Designing a nanobody against a HutD/Ves family protein

A lysine stands out at this site on the target, a HutD/Ves family protein from Gammaproteobacteria. It lies on a strand among hydrophobic and acidic neighbours, offering both a positive tip and a long, greasy stem. The binder is a 124-residue nanobody. All structures and binding changes here are computed, and none is measured in the lab.

Target sequence: MIELIRADQYTKMLWKNGAGFTLEIARSQGEADFDWRISMADVTTSGPFSLFPNKQRIISVLDGQGIVLHVDELPAKTLNQGDIFAFHGESQVQSELVNGAIRDLNLISVHDKFHRTLILSGFCFLKIAKI

Starting nanobody: QVQLQESGGGLEQAGDSLRLSCAASGLSPGYDIAGWFRQAPGKEREFVAYIDFSDGRAYYTNSVKGRFTISRDNAKNTVYLQMNSLKPEDTAVYYCAREQSSRGGRFRIFILYWGQGTQVTVSS

Predicted starting complex, target first:
Amino acid sequence: MIELIRADQYTKMLWKNGAGFTLEIARSQGEADFDWRISMADVTTSGPFSLFPNKQRIISVLDGQGIVLHVDELPAKTLNQGDIFAFHGESQVQSELVNGAIRDLNLISVHDKFHRTLILSGFCFLKIAKI
Amino acid sequence: QVQLQESGGGLEQAGDSLRLSCAASGLSPGYDIAGWFRQAPGKEREFVAYIDFSDGRAYYTNSVKGRFTISRDNAKNTVYLQMNSLKPEDTAVYYCAREQSSRGGRFRIFILYWGQGTQVTVSS
Repeated sequence: MIELIRADQYTKMLWKNGAGFTLEIARSQGEADFDWRISMADVTTSGPFSLFPNKQRIISVLDGQGIVLHVDELPAKTLNQGDIFAFHGESQVQSELVNGAIRDLNLISVHDKFHRTLILSGFCFLKIAKI
Repeated sequence: QVQLQESGGGLEQAGDSLRLSCAASGLSPGYDIAGWFRQAPGKEREFVAYIDFSDGRAYYTNSVKGRFTISRDNAKNTVYLQMNSLKPEDTAVYYCAREQSSRGGRFRIFILYWGQGTQVTVSS
């Protein structure tokens, strides 16, 4: 099923530390903890990512000059606009803004329940399918 | 689909040696990074070692330098951790990780994969 969700339907969530906000596009129905969530985030300050135990995560830089990610103790990687990174939500991630704030797209879903696809081609195409 | 399977864990005595294997399926040989991590009960997962496929260099956490060696066999698409002079402090679940990078059209795609873990127990 394909569903259109317009920008005026997004839910804005301010971060507790004041360093940015999240625009939640959609999440799985039900309990407080989601099975999947699609969101955008404005990252205005370098710093750590939140942990999402037992989840897979895909991020992509939608806008901005890039972000450097230090994921666990593996070598750092720079994501430029359009680059995609898939990782486990329990990884420890420290981020450093390259030059100014960025906006990223996030797909977070429980392990082993979903196939996840993210395609960027002028518009964002996101597919979540149960296994 | 990509799968990483660790093997070779078990019960050992202090001073013994053990070799862990991490076989990959669904991945092509020649990836950017492969590594080993471990998690002891009640502790956070910690880095043990990685090998950078681009230059073949290996990197280790301080507590295992000189005792552990990471290596690869590209023909078998397998990464190893040779653990010598085992200590009780090495007791943990050991996880392998592989980071693959590729291009999706004009953009780069990075994916970090994890195995399910293998238990290593070292008694004194």

Numbering runs sequentially along each chain, with no antibody scheme applied. That lysine is the target's Lys77. In the starting model, the binder's CDR3 pairs backbone to backbone with the target strand at Ile84 and Ala86, while CDR1, CDR2 and framework residues cover the target loop from Asp72 to Pro75. Each round alters the parent sequence, meaning the best design so far, and is judged against it.

Round 1. Binding-wise, the I33L variant is predicted to be impaired. The binder's Ile33, in CDR1, rests against the target's Pro75, and with leucine the complex has no reliable placement. The two side chains are equal in size and similarly hydrophobic, so shape is the likely issue: isoleucine branches right beside the backbone, leucine one carbon further out.

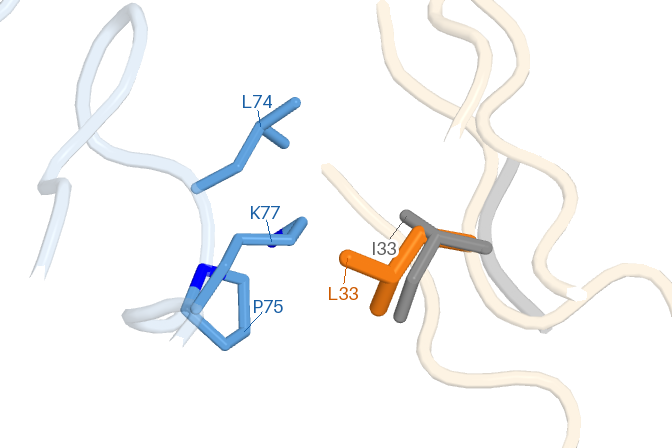
I33L near the target's Leu74, Pro75 and Lys77, with the old side chain gray, the new one orange and target residues blue. Throughout, dashed lines are the polar contacts of just the one model drawn; a bond that most other predictions lack is treated as absent in the text.

Round 2. The R108F variant, set against the parent sequence, is a far weaker predicted binder. In CDR3, Arg108 forms a salt bridge with the target's Asp83 and hydrogen bonds to the backbone of its Thr78, while its own backbone bonds to Asp83 and Ile84. The variant's binding geometry is uncertain. A phenyl ring has neither a charge nor a hydrogen bond donor, which probably makes it a poor match for this polar spot.

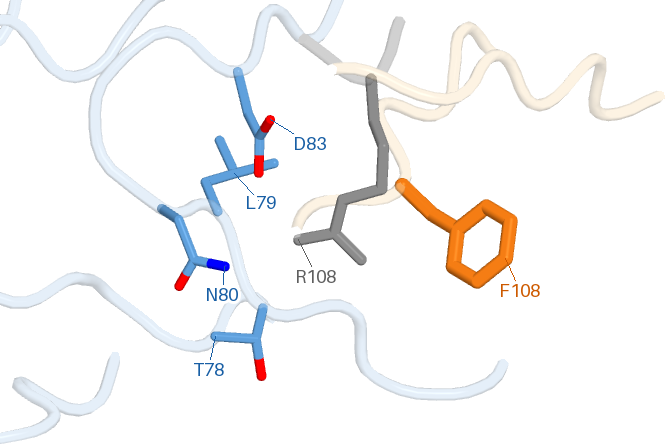
R108F overlaid on the parent's pose, with the target's Thr78, Leu79, Asn80 and Asp83.

Round 3. Applied to this binder, I33Y is predicted to be highly detrimental to binding. In place of Ile33's contact with the target's Pro75, the model gives no dependable arrangement of the chains. Aromatic rings often stack well on proline, but together with the leucine result, this suggests a space that suits a compact, early-branching side chain.

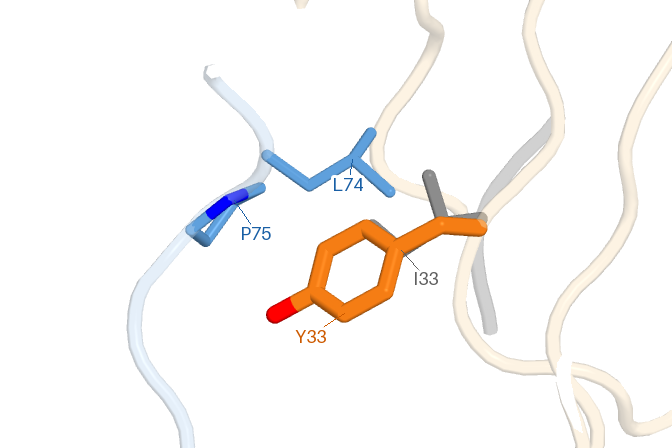
I33Y beside the target's Leu74 and Pro75.

Round 4. Carrying E99T, the binder is expected to bind much worse than the parent sequence. Its CDR3 residue Glu99 both lies against the target's Lys77 and pairs with its charge, whereas the threonine variant cannot be placed with certainty. Threonine is short, polar and neutral, so it plausibly gives up the salt bridge without offering enough hydrophobic surface in exchange.

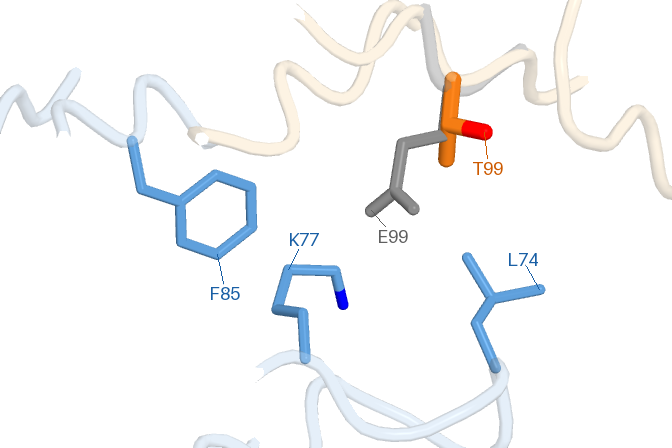
E99T overlaid on the parent's pose, with the target's Leu74, Lys77 and Phe85.

Round 5. Put simply, R108K makes this binder stick to the target more tightly in the prediction. Lys108 retains everything arginine does, including the salt bridge to the target's Asp83, the hydrogen bond to its Thr78 backbone and the main-chain pairing with its Ile84. A long, positive side chain appears to suit the spot, though the matching contacts don't explain why lysine comes out ahead. R108K joins the parent sequence.

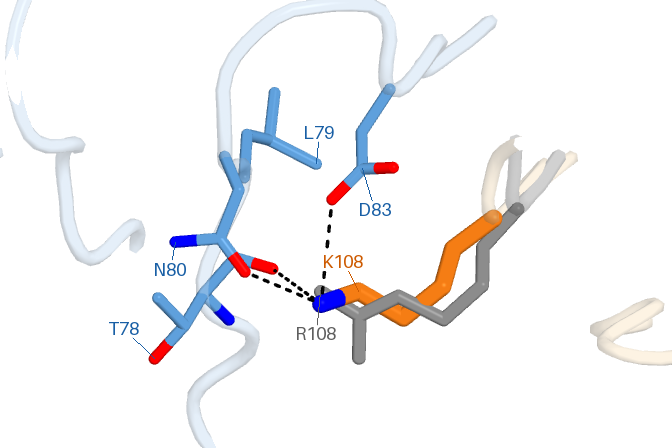
R108K among the target's Thr78, Leu79, Asn80 and Asp83.

Round 6. For F53L, the predicted consequence for complex formation is a gain. Neither phenylalanine nor leucine at this CDR2 position makes a persistent contact with the target, so the interface offers no explanation. An indirect effect on the binder's own loops is possible. The change is kept.

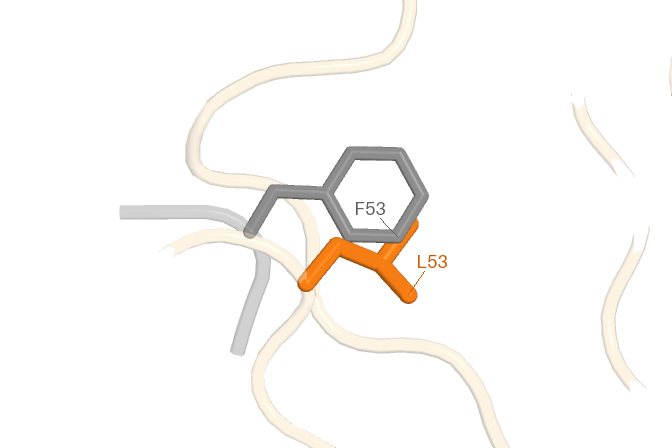
F53L, with no target residue near enough to be drawn.

Round 7. Predicted binding is improved in the E99I variant. The binder gives up Glu99's salt bridge, but Ile99 still leans on the target's Lys77 and now reaches its Leu74 too. Meanwhile the binder's Asp32, in CDR1, picks up a salt bridge with Lys77. The work seems to be shared out, with isoleucine covering hydrophobic surface and aspartate meeting the charge. Threonine branches similarly but is smaller and more polar, which may be why it fares so differently. E99I is carried forward.

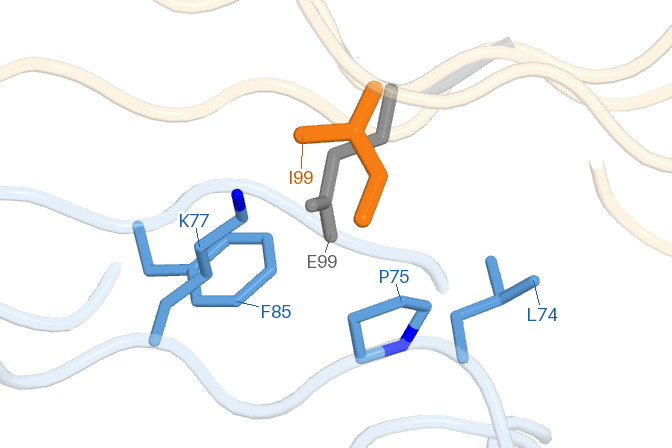
E99I with the target's Leu74, Pro75, Lys77 and Phe85.

Round 8. Against the parent sequence, the L112D variant is computed to be a far weaker binder. Leu112, in CDR3, nestles against the target's Leu74 and Phe87 and pairs its backbone with Ala86. With aspartate, the model fails to settle on a complex. Burying a carboxylate between those hydrophobic side chains would cost it its water with no charge partner in return, a likely reason for the drop.

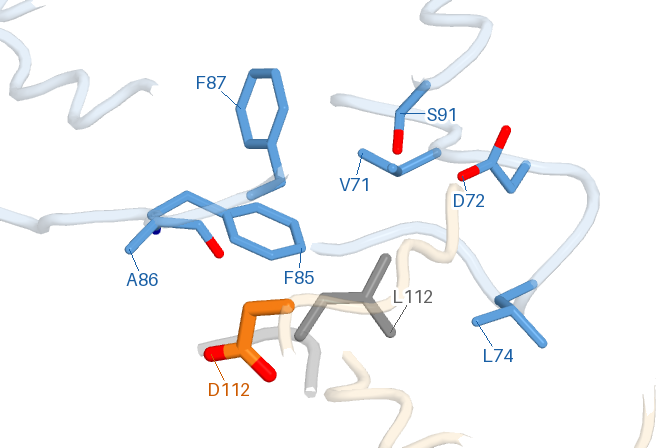
L112D overlaid on the parent's pose, with nearby target residues including Leu74, Phe85, Ala86 and Phe87.

Round 9. Applied together, G104A and F110W are predicted to be beneficial for binding. Both are in CDR3, where position 104 has no lasting target contact as glycine or alanine. Trp110 keeps Phe110's contacts with the target's Lys77, Leu79 and Phe85 and its backbone pairing with Ile84 and Ala86, and it also touches Thr78. The larger ring may cover this surface more fully, and alanine may stiffen the loop, but neither change can be credited alone. Both enter the parent sequence.

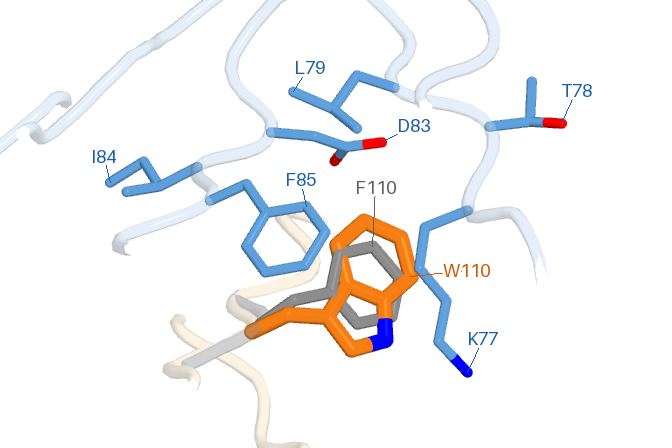
F110W with the target's Lys77, Thr78, Leu79, Asp83, Ile84 and Phe85.

Round 10. With Y50Q, the binder is predicted to bind much worse than the parent sequence. Its CDR2 residue Tyr50 sits against the target's Leu74 and Pro75, and the glutamine variant has no trustworthy docking position. A flexible, polar amide is presumably a poor substitute for a broad ring over this nonpolar stretch of loop.

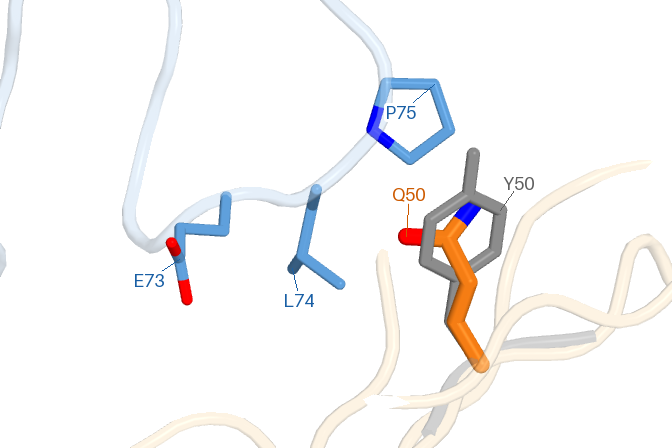
Y50Q overlaid on the parent's pose, with the target's Glu73, Leu74 and Pro75.

Round 11. In short, K108F makes the modelled binder stick far less tightly. Lys108 ties into the target's Asp83 and the Thr78 backbone, and phenylalanine again leaves the complex poorly defined. Getting the same result from lysine as from arginine supports the idea that hydrophobic bulk cannot replace these polar interactions.

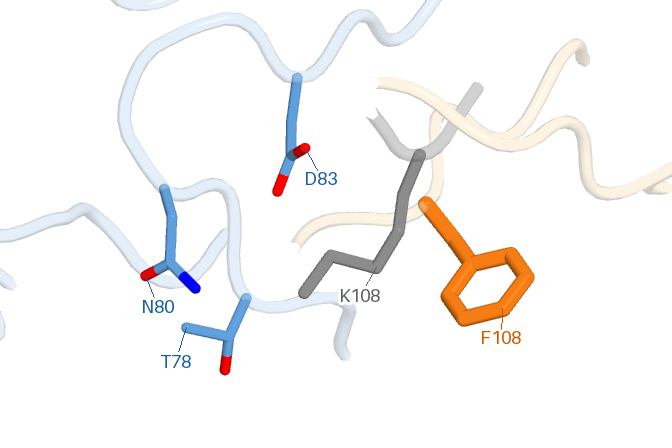
K108F overlaid on the parent's pose, with the target's Thr78, Asn80 and Asp83.

Round 12. I33L, now in the current parent sequence, brings a large predicted loss in complex formation. Ile33 still touches the target's Pro75, and leucine once more yields no convincing binding mode. The changes gathered since round 1 do not seem to relax the shape preference here.

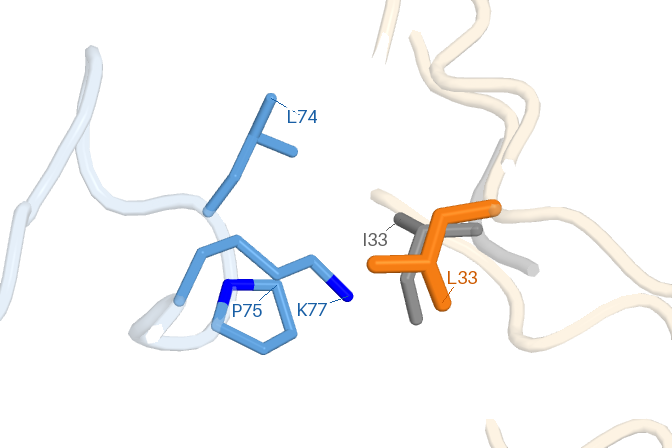
I33L next to the target's Leu74, Pro75 and Lys77.

Round 13. As for binding, the K108T variant is predicted to be impaired. Thr108 keeps the hydrogen bonds its backbone makes to the target's Asp83 and Ile84, but loses the salt bridge, the packing against Asp83 and the bond to Thr78. The binder's Trp110 now touches Asp83, which does not make up the difference. This fairly clean comparison suggests that the backbone can hold its place while the long, charged side chain adds grip.

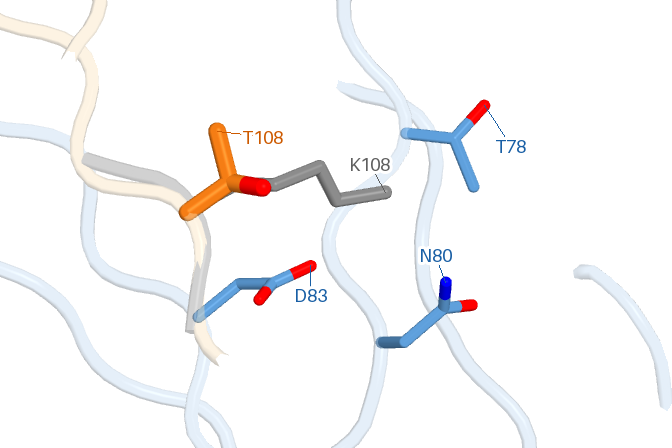
K108T with the target's Thr78, Asn80 and Asp83.

Round 14. The variant with I33L and Y50F is a far weaker predicted binder than the parent sequence. Both binder positions normally touch the target's Pro75, with Tyr50 also on Leu74, and the variant's placement is unresolved. I33L alone already causes a large drop, so this says little about whether Tyr50 needs its hydroxyl.

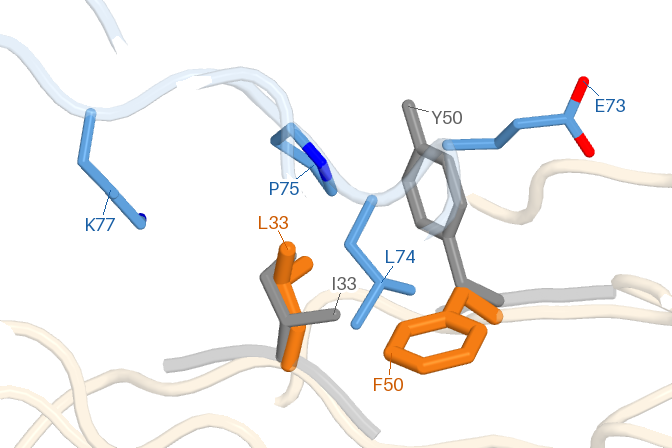
I33L and Y50F overlaid on the parent's pose, with the target's Glu73, Leu74, Pro75 and Lys77.

Round 15. Combining K108T with W110F is predicted to be detrimental to binding. Thr108 again keeps only its backbone bonds, to the target's Asp83 and Ile84. Phe110 holds on to the strand pairing and the target's Lys77, Leu79 and Phe85, but no longer reaches Thr78. Since K108T is unfavorable by itself, the cost of the smaller ring remains unclear.

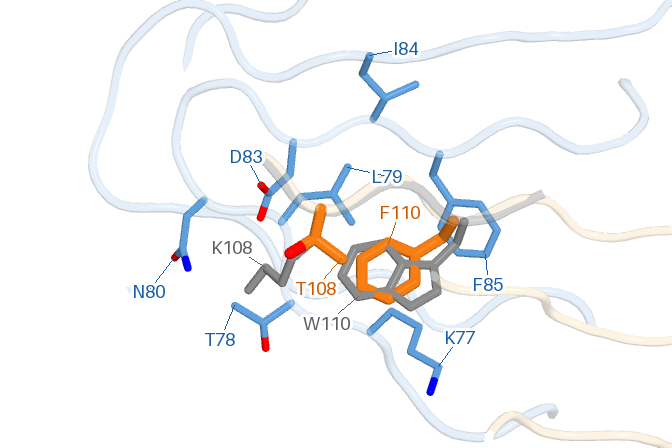
W110F and K108T with the target's Lys77, Thr78, Leu79, Asn80, Asp83, Ile84 and Phe85.

Round 16. Carrying R106T and L112W, the binder is expected to bind much worse than the parent sequence. In CDR3, Arg106 only grazes the target's Asp83, while Leu112 fits against its Leu74 and Phe87. No clear complex emerges for the variant. Tryptophan may be too bulky for leucine's space, though losing a positive charge near Asp83 could also contribute.

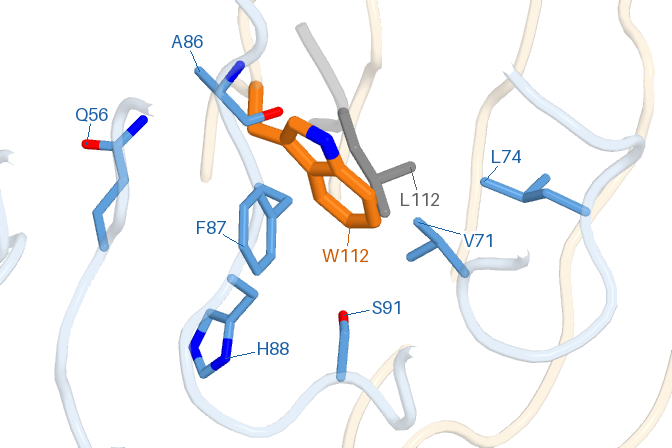
L112W among target residues including Val71, Leu74, Ala86, Phe87 and His88.

Round 17. Simply put, Y50N with I99T makes the binder stick far less tightly in the model. Tyr50 and Ile99 both contact the target's Leu74, and they cover its Pro75 and Lys77 respectively. The variant's orientation is in doubt. Each change puts a smaller, polar residue on a largely nonpolar surface, in line with rounds 4 and 10, but their shares of the loss can't be separated.

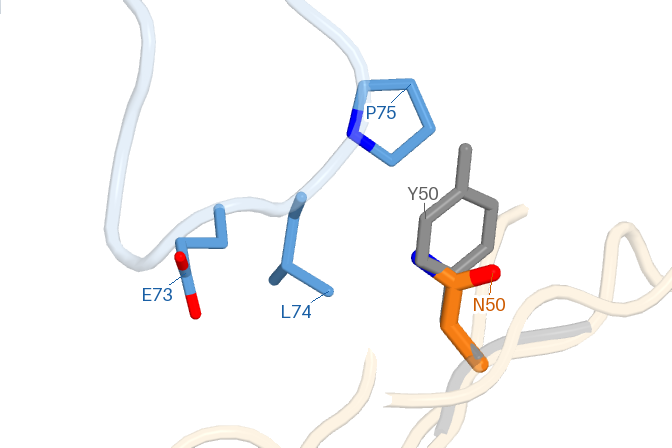
Y50N overlaid on the parent's pose, with the target's Glu73, Leu74 and Pro75.

Round 18. For I109L with L112N, the predicted effect on complex formation is a large loss. The binder's Ile109 lies on the target's Ile84, and Leu112 on its Leu74 and Phe87; with both changed, there is no well-supported pose. Asparagine plausibly repeats aspartate's problem of polarity in a hydrophobic spot. Leucine at 109 also favors a strand less than isoleucine does, and either change could be responsible.

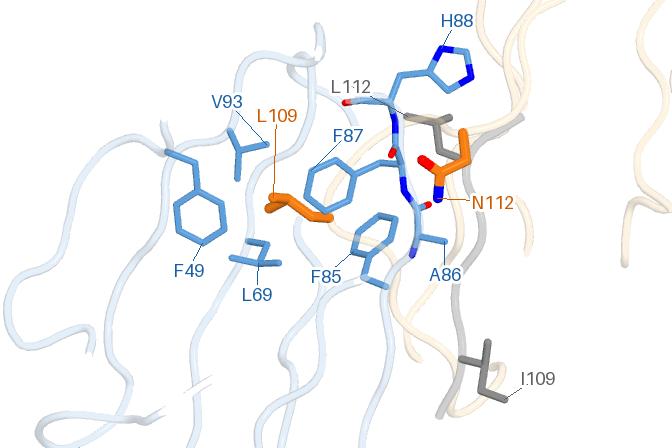
L112N and I109L overlaid on the parent's pose, with target residues including Phe85, Ala86, Phe87 and His88.

The best design overall comes from round 9 and carries F53L, E99I, G104A, R108K and F110W. It is predicted to bind far better than the starting nanobody, and its modelled interface is confident.

Final nanobody: QVQLQESGGGLEQAGDSLRLSCAASGLSPGYDIAGWFRQAPGKEREFVAYIDLSDGRAYYTNSVKGRFTISRDNAKNTVYLQMNSLKPEDTAVYYCARIQSSRAGRFKIWILYWGQGTQVTVSS

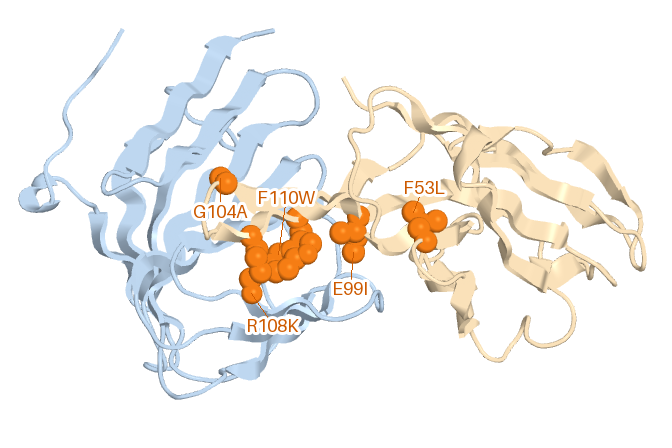
The whole final complex, with the target pale blue, the binder pale orange and side chains that differ from the start as orange spheres.

For this target, the predictions favor a CDR3 that pairs with the strand at Ile84 and Ala86 and carries well-matched side chains. Binder position 108 does best with a long positive residue, lysine ahead of arginine, reaching the target's Asp83 and Thr78 backbone. Position 110 holds an aromatic ring over the target's Lys77, Leu79 and Phe85, with tryptophan favored in combination with Ala104. Position 112 suits a medium-sized hydrophobe, leucine, against the target's Leu74 and Phe87.

The target's Lys77 is best served by packing from the binder's Ile99 and a charge from its Asp32, and the target's Leu74 and Pro75 by the binder's Tyr50, with Ile33 on the proline. The binder's Phe37, Phe47, Phe107, Ile109, Ile111 and Trp114 complete the interface, though none is tested alone. Leu53 is favored without any steady contact.

The predictions argue against phenylalanine or threonine at binder position 108, leucine or tyrosine at 33, threonine at 99, glutamine at 50 and aspartate at 112. Asparagine at 50 or 112 and tryptophan at 112 also look risky, on the weaker evidence of paired changes.